Interviewer: The binder covers a patch of helices and loops on a fungal scytalone dehydratase-like domain-containing protein.

The target sequence is: MAKQPSFQDIIGCQAALYEWAESYDTKDWERLSKIVAPVLRIDYRSFLNMLWEEMPAEQFIAMASDQNVLGNKRLKTQHLVGVTKWVQTSENEITGYHQMRVAHQRYKDDELKEVEIKGHAHGKGTVWYRRVDEVWKFAGIEPDIRWGEYDHEKIFERHE

The starting nanobody, numbered sequentially along its chain, is: EVQLVESGGGLVQPGGSLRLSCAASGFNFKYSIMYWVRQAPGKGLEWVSEIVPLSGKTKYPDSVKGRFTISRDNAKNTLYLQMNSLRPEDTAVYYCAKLNVFGPSIESLYRGQGTLVTVSS

In silico complex, binder last:
């Protein structure tokens, strides 16, 4: 029988989630490396038609930090997480179903003052958490982008 | 712009050694997965080595394991391949390569122009 996680376990998962979002939004990839599980489930089928059942943590970090993704210093983001439904699926595994919105603003140059393009994603993020050495870690994500605002589809475009 | 410039290739006798270098720019080298790939005459691209960021874990196919060593110097944005106990079948153009996160096939890697290694008597 799937159970609601204990309050302490929920706090542990929330801590990992906060570190994930903050690492993304501040581009702190060493910080990210401390809270990801060694192997992750990355389900990007909803927008890239790609699924990694067992992605190594180093690949996850390399992909997120790529200069065409979040490693672009001219791109600011905020990964806002709202109300969550928590389900414990095993002793060491918890799933969080998170209301989620991600704001994106890309600037024209390194001064970060004049906006070139903006676009926001609205939807849900399913996040998998795994207890590793008694610490709850970020162990995967499946975004469900239900709609985009402004020029969301162009934020990561690499036409030129 | 991703730029990768290989050097260090040349003619070497069987059993010899070479060290290849790759100068990298235009991307976040410290956090990139880096590769060496090669193309032998009349053959397709072959993966030769991989080094991940942070931990520095390396991988090699059986054909070069124990003879080739990939390494990186993040302060100099430079990737290296130490090749020992070279064999005639190692003859190829060697390319420094970077992961393309939107196309994870060997053909879609960002590659330099390559450096020729010839292993011959």
């Amino acid at each position: 029988m799937a159970k609601q996680p204990s309050f302490q376990d929920i706090i542990g998962c929330q801590a990992a989630l906060y570190e994930w979002a903050e690492s993304y939004d501040t581009k702190d990839w060493e910080r990210l490396s401390k809270i990801v599980a060694p192997v992750l489930r990355i389900d990007y089928r909803s927008f890239l038609n790609m699924l990694w059942e067992e992605m190594p943590a180093e690949q996850f970090i390399a992909m997120a930090s790529d200069q065409n993704v979040l490693g672009n210093k001219r791109l600011k983001t905020q990964h806002l997480v709202g109300v969550t439904k928590w389900v414990q699926t095993s002793e060491n595994e918890i799933t969080g179903y998170h209301q989620m919105r991600v704001a994106h603003q890309r600037y024209k140059d390194d001064e970060l003052k004049e906006v070139e393009i903006k676009g926001h994603a609205h939807g849900k993020g399913t996040v998998w958490y795994r207890r590793v050495d008694e610490v709850w870690k970020f162990a995967g994500i499946e975004p469900d982008i239900r709609w985009g605002e402004y020029d969301h589809e162009k934020i990561f475009e690499r036409h030129e | 712009e991703v730029q990768l410039v290989e050097s260090g290739g040349g003619l070497v006798q069987p059993g010899g050694s070479l060290r290849l270098s790759c100068a990298a720019s235009g991307f976040n080298f410290k956090y990139s997965i880096m590769y060496w790939v090669r193309q032998a005459p009349g053959k397709g691209l072959e993966w030769v080595s991989e080094i991940v960021p942070l931990s520095g874990k390396t991988k090699y196919p059986d054909s070069v394991k124990g003879r080739f060593t990939i390494s990186r110097d993040n302060a100099k944005n430079t990737l290296y391949l130490q090749m020992n106990s070279l064999r005639p079948e190692d003859t190829a153009v060697y390319y420094c390569a970077k992961l393309n996160v939107f196309g994870p096939s060997i053909e879609s890697l960002y590659r330099g122009q390559g450096t020729l290694v010839t292993v011959s008597s």

How do they meet?

Designer: All structures and binding effects here are predictions, not measurements. The binder's CDR1 loop reaches target Trp29, Glu30 and Gln67. CDR2 sits against the helix bearing Glu58, while CDR3 covers Met63, Asp66 and Val69.

Interviewer: Gain, loss or no change from F102D?

Designer: A predicted loss. Binder Phe102 in CDR3 rests against target Val69 and Arg158, and the mutant has no reliable placement. A short, charged aspartate probably substitutes poorly for that hydrophobic ring.

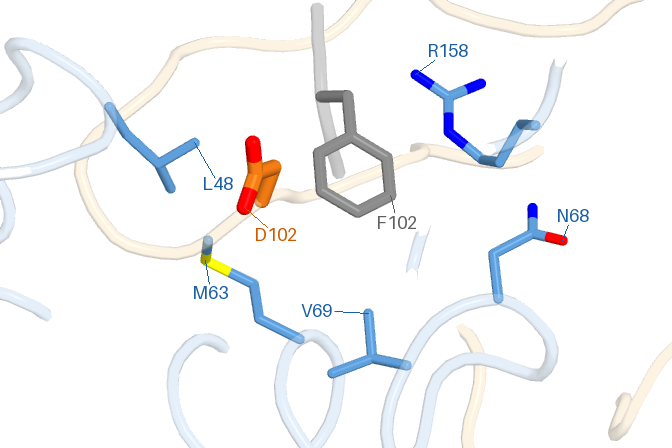
F102D is overlaid on the earlier pose near target Val69 and Arg158, with the old side chain gray, the new orange and target residues blue. Each close-up shows one of several predicted models, with close polar atoms joined by dashes; the text counts only contacts that most of the models share.

Interviewer: Does K98S with F102L leave binding unchanged?

Designer: No, predicted binding goes down, and the mutant's position is uncertain. Serine cannot reproduce binder Lys98's salt bridge to target Asp66, and leucine offers Val69 less surface than Phe102 does. Either replacement could be responsible.

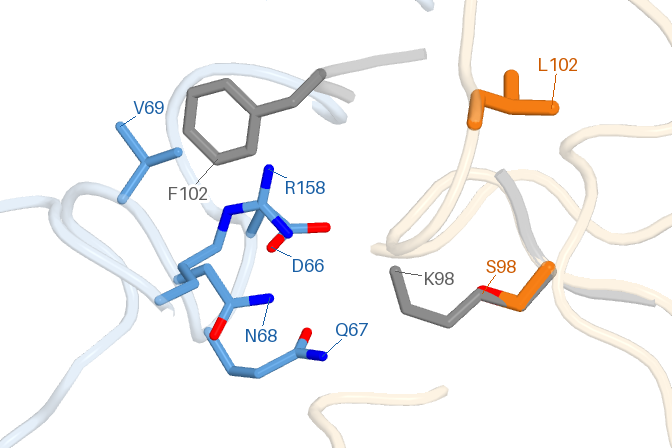
K98S and F102L are overlaid on the earlier pose near target Asp66, Val69 and Arg158.

Interviewer: Does V52W make the nanobody bind better?

Designer: Yes, modelled binding goes up, making this the baseline. In CDR2, Val52 touches only target Glu58, whereas tryptophan's broad ring also reaches Pro56 and Gln59, which probably helps. Binder Leu54 and Ser55 gain backbone hydrogen bonds to Glu58, although binder Ile33 loses contact with target Ala62.

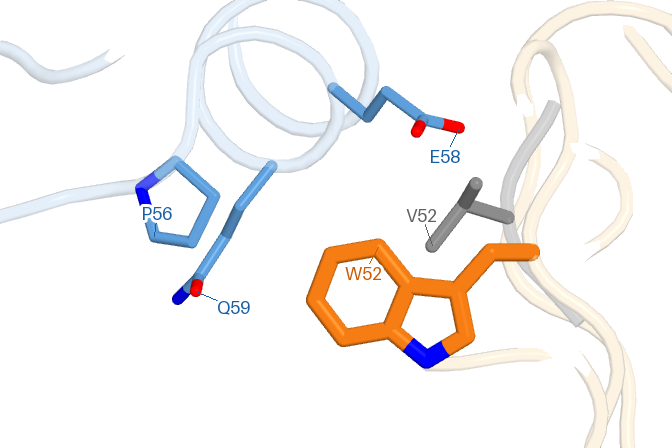
V52W is shown beside target Pro56, Glu58 and Gln59.

Interviewer: Consider W52Y, S55Y and F102Y. Do they raise, lower or preserve binding?

Designer: They lower predicted binding sharply, leaving no dependable pose. The mutant alters binder Trp52's ring, the Ser55 side chain bonded to target Glu58, and Phe102, which in this baseline also touches target Leu48. Their effects cannot be separated here.

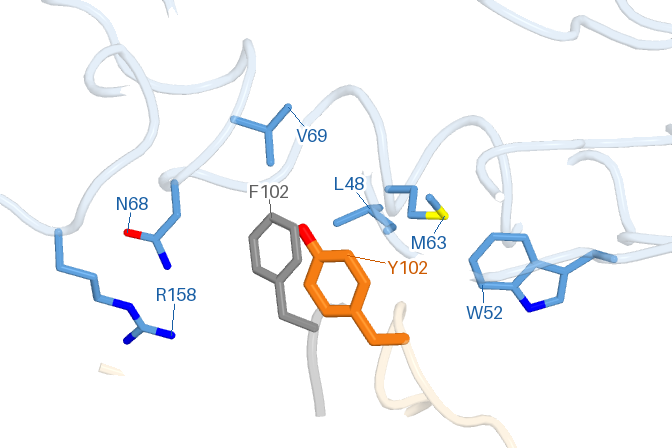
F102Y is shown near target Leu48, Val69 and Arg158.

Interviewer: Would you keep or drop the mutant with N28H, L54I and L99Q?

Designer: Either way; computed binding hardly shifts, so the baseline stays. Binder position 28 trades a hydrogen bond to target Ser65's backbone for packing against Trp29. Binder Ile54 keeps leucine's contacts with Glu58, and Gln99, like Leu99, only grazes target Asp66.

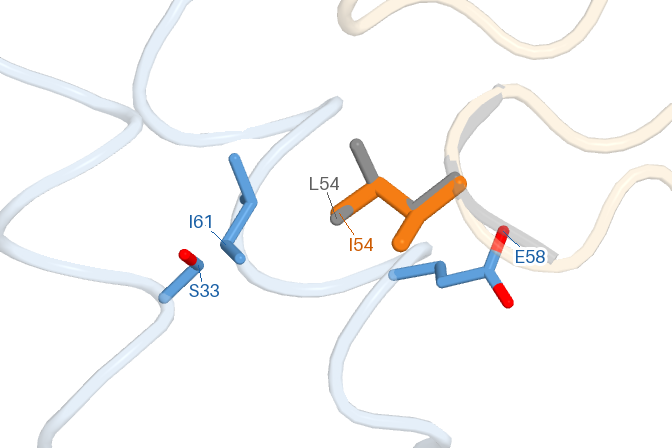
L54I is shown near target Glu58 and Ile61.

Interviewer: Would P53R, K98H and Y110Q make the binder better?

Designer: Probably not; the prediction is far worse, with no clear placement. In the baseline, Pro53 rests against target Glu58, Lys98 bonds to Asp66 and Gln67, and Tyr110 hydrogen-bonds to Asn68. Mostly neutral histidine may weaken the pairing with Asp66, but any of these replacements could matter.

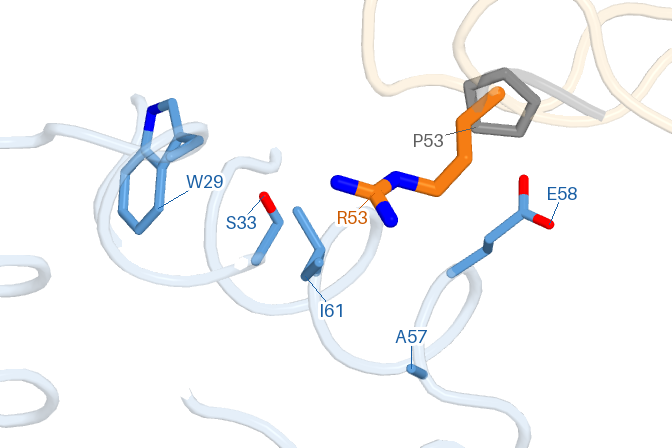
P53R is overlaid on the earlier pose near target Glu58 and Ile61.

Interviewer: Gain, loss or no change from W52Y alone?

Designer: Essentially no predicted change, so the baseline keeps Trp52. Tyrosine still covers target Pro56 and Glu58, though not Gln59. The pose shifts, and binder Asn28 loses its bond to target Ser65. Either ring seems adequate, suggesting that the earlier triple-tyrosine loss involves the other replacements.

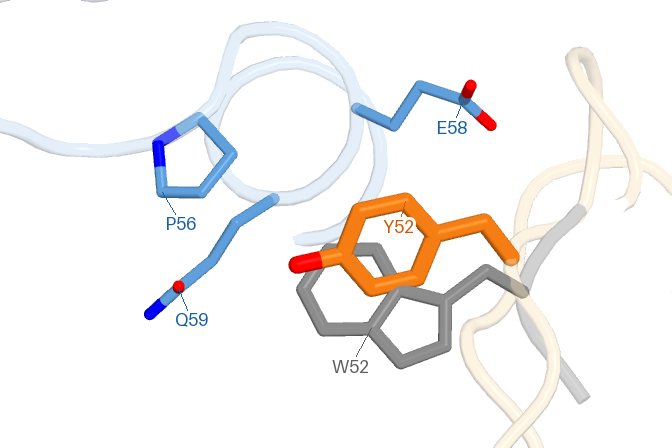
W52Y is shown beside target Pro56, Glu58 and Gln59.

Interviewer: Do F27Y, K30Y and W52N leave binding unchanged?

Designer: No, predicted binding falls steeply, and no trustworthy pose emerges. Binder Phe27 normally lies against target Gln67, while Lys30 has no stable partner in this baseline. Losing the ring over target Pro56 and Glu58 is a plausible cause, though not an isolated one.

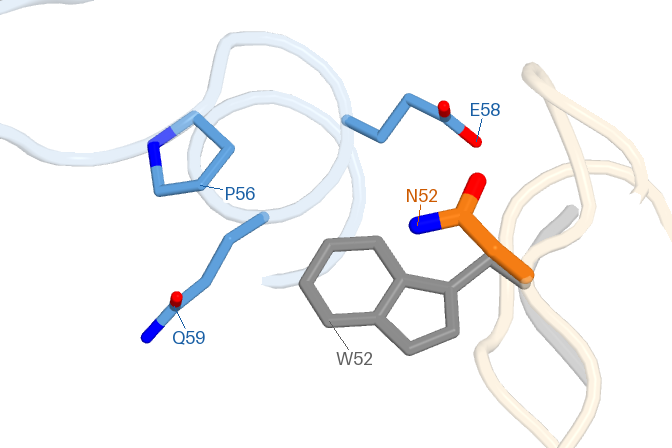
W52N is overlaid on the earlier pose near target Pro56, Glu58 and Gln59.

Interviewer: Do N28D, Y31D and L54V improve binding?

Designer: No, modelled binding is much worse, and the placement is unresolved. Binder Tyr31 normally lies against target Trp29 and Ile61 and hydrogen-bonds to Glu30's backbone. Aspartate probably suits that partly hydrophobic spot poorly, but binder Asn28's bond to Ser65 and Leu54's contacts with Glu58 are also at stake.

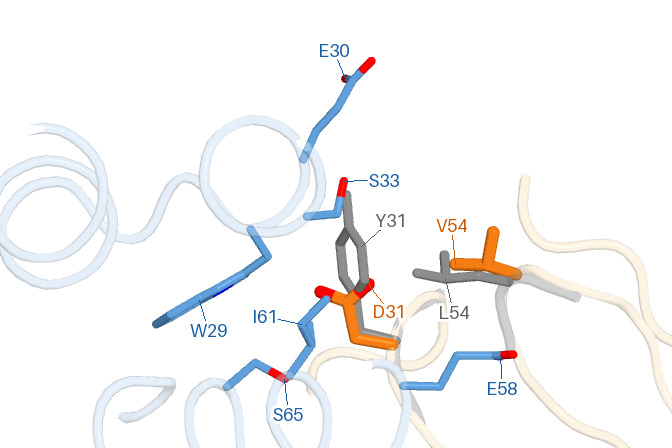
Y31D and L54V are overlaid on the earlier pose near target Trp29, Glu58 and Ile61.

Interviewer: Consider W52A, P53N and N100R. Do they raise, lower or preserve binding?

Designer: They lower it in the prediction. Binder Ala52 only brushes target Glu58, Arg100 loses asparagine's hydrogen bond to target Arg158, and Tyr31 leaves target Ile61. Binder Asn53 bonds to Glu58's backbone, apparently too little compensation.

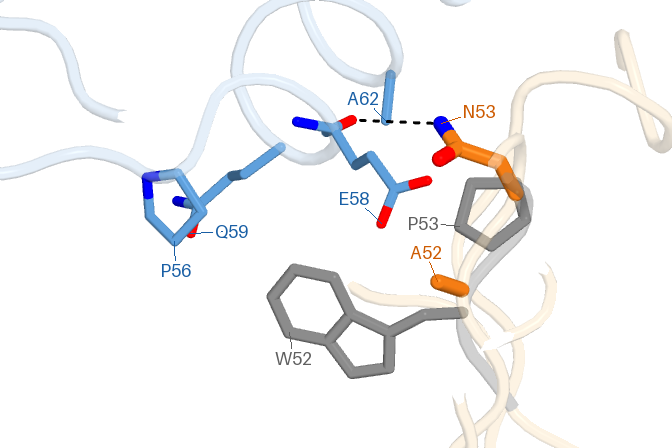
W52A and P53N are shown near target Pro56, Glu58 and Gln59.

Interviewer: Would you keep the P53I mutant or drop it?

Designer: Drop it; predicted binding suffers. Binder Pro53 sits against target Glu58, whereas isoleucine touches Gln59 and bonds to it through the backbone, in a different pose. Proline's rigidity may help hold CDR2 in shape.

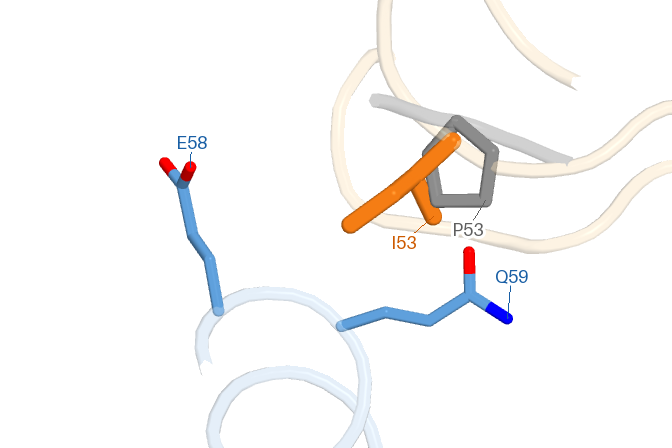
P53I is shown near target Glu58 and Gln59, with the old binder overlaid on the new pose.

Interviewer: Would Y31N, S55T and V101T make the binder better?

Designer: Probably not; it looks far worse in the model, with no convincing pose. The mutant removes binder Tyr31's ring from target Trp29, branches the side chain bonded to Glu58, and adds polarity where binder Val101 meets Met63 and Asp66. Each could contribute.

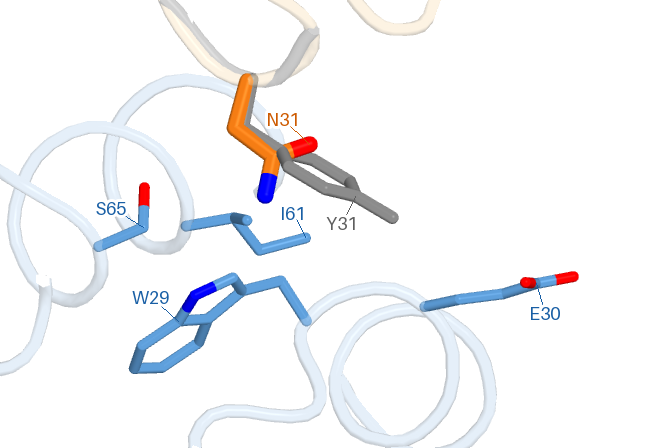
Y31N is overlaid on the earlier pose near target Trp29, Glu30 and Ile61.

Interviewer: Gain, loss or no change from P53I, L54N and S55K?

Designer: A large predicted loss, without a reliable pose. All three original binder residues contact target Glu58. Lysine offers a complementary charge, yet the result suggests that charge cannot replace this loop's fit.

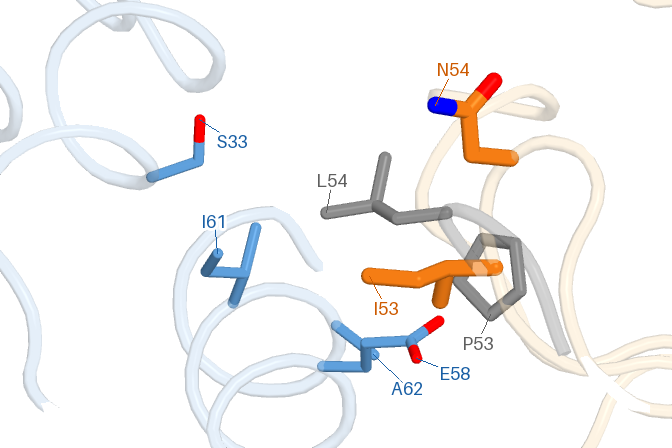
P53I and L54N are overlaid on the earlier pose near target Glu58 and Ile61.

Interviewer: Does S55T alone leave binding unchanged?

Designer: No, computed binding drops sharply, and the pose becomes uncertain. Binder Ser55 hydrogen-bonds to target Glu58 through both backbone and side chain. Threonine keeps the hydroxyl, but its extra methyl may crowd that arrangement. This fits the poor showing of the mutants carrying tyrosine or lysine here.

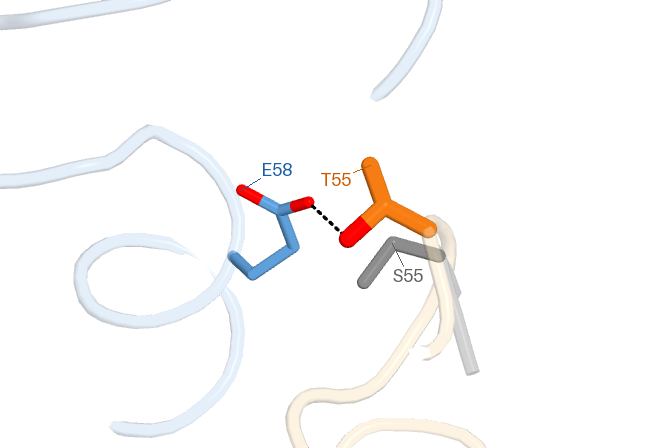
S55T is shown beside target Glu58.

Interviewer: Do L99W and P104N make the nanobody bind better?

Designer: Yes, predicted binding rises greatly, and this becomes the baseline. Binder Leu99 in CDR3 scarcely reaches target Asp66, whereas tryptophan lies across Gln59, Ala62 and Met63. Covering that helix face is the likelier cause, since binder position 104 has no lasting contact before or after, but neither replacement appears alone.

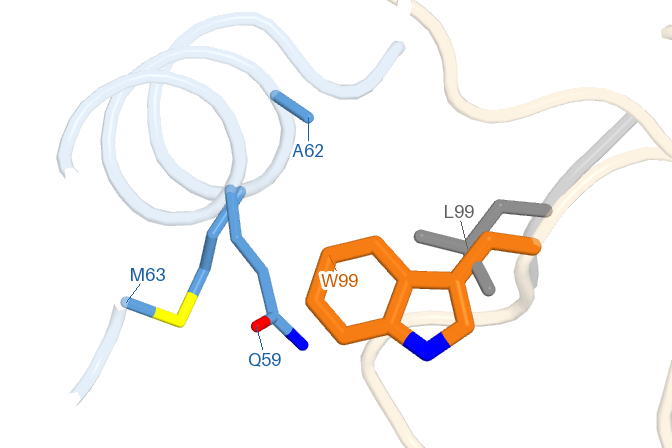
L99W is shown beside target Gln59, Ala62 and Met63.

Interviewer: Consider N28E, V101P and G103N. Do they raise, lower or preserve binding?

Designer: They raise predicted binding, and all join the baseline. Binder Glu28 exchanges asparagine's hydrogen bond for packing against target Trp29 and Ser65 and a salt bridge to Lys73. Pro101 keeps valine's contacts with target Met63 and Asp66, Asn103 loses glycine's faint touch on Met50, and binder Ile33 regains Ala62. The salt bridge may help, but the credit belongs to the set.

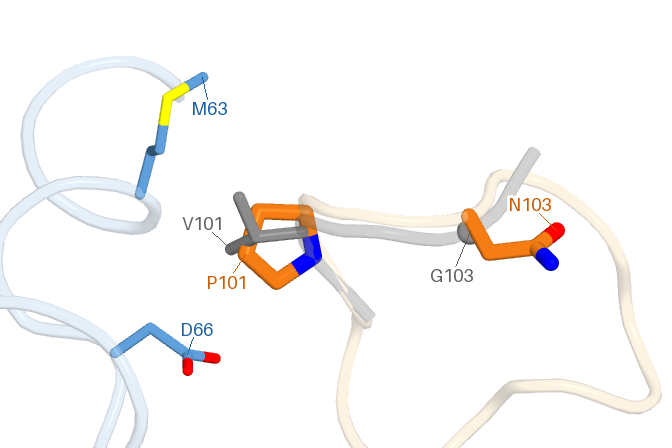
V101P and G103N are shown with target Met63 and Asp66.

Interviewer: Would you keep or drop Y31R with S55H?

Designer: Drop it; modelled binding suffers badly. Binder Arg31 still touches target Trp29 and forms a salt bridge with Glu30, but loses Ile61 and the bond to Glu30's backbone. Binder His55 keeps only the backbone bond to target Glu58, and Glu28 loses its contacts, including Lys73. Those losses apparently outweigh the new charge pair.

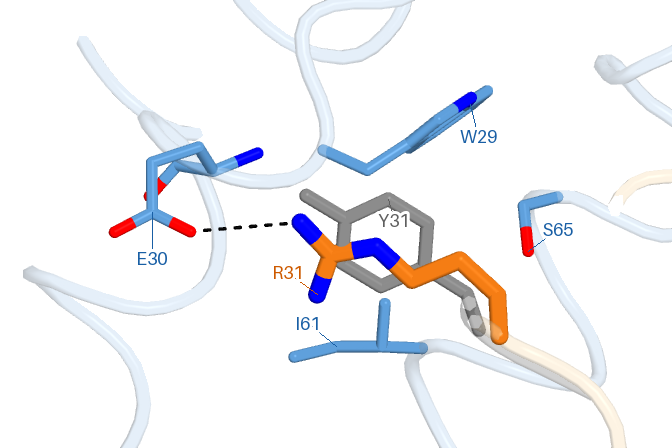
Y31R is shown near target Trp29, Glu30 and Ile61.

Interviewer: Which design ranks best overall?

Designer: The one carrying N28E, V52W, L99W, V101P, G103N and P104N. It is predicted to bind far better than the start, with a confidently modelled interface.

Its sequence is: EVQLVESGGGLVQPGGSLRLSCAASGFEFKYSIMYWVRQAPGKGLEWVSEIWPLSGKTKYPDSVKGRFTISRDNAKNTLYLQMNSLRPEDTAVYYCAKWNPFNNSIESLYRGQGTLVTVSS

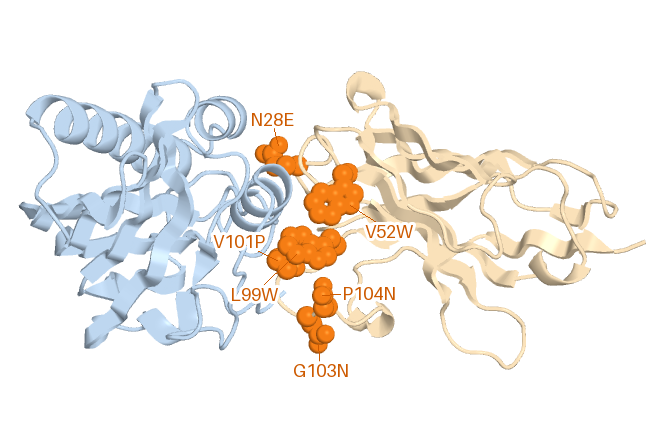
The final complex shows the target in pale blue and the binder in pale orange, with side chains that differ from the start as orange spheres.

Interviewer: What does this target want from a binder?

Designer: The predictions favor broad aromatic side chains along the target stretch from Pro56 to Met63: tryptophan or tyrosine at binder position 52, and probably tryptophan at 99. Around target Glu58, they favor a rigid Pro53 and a small, hydrogen-bonding Ser55, with leucine or isoleucine between them. Binder Phe102 suits the hydrophobic patch at target Leu48 and Val69.

With less certainty, because the replacements come in groups, they favor binder Tyr31 against target Trp29 and Ile61, an acidic Glu28 facing Lys73, and a basic Lys98 facing Asp66. They argue against enlarging binder Ser55, replacing Pro53, putting a small side chain at 52 or aspartate at 102, and giving up established packing and hydrogen bonds merely to match a nearby charge.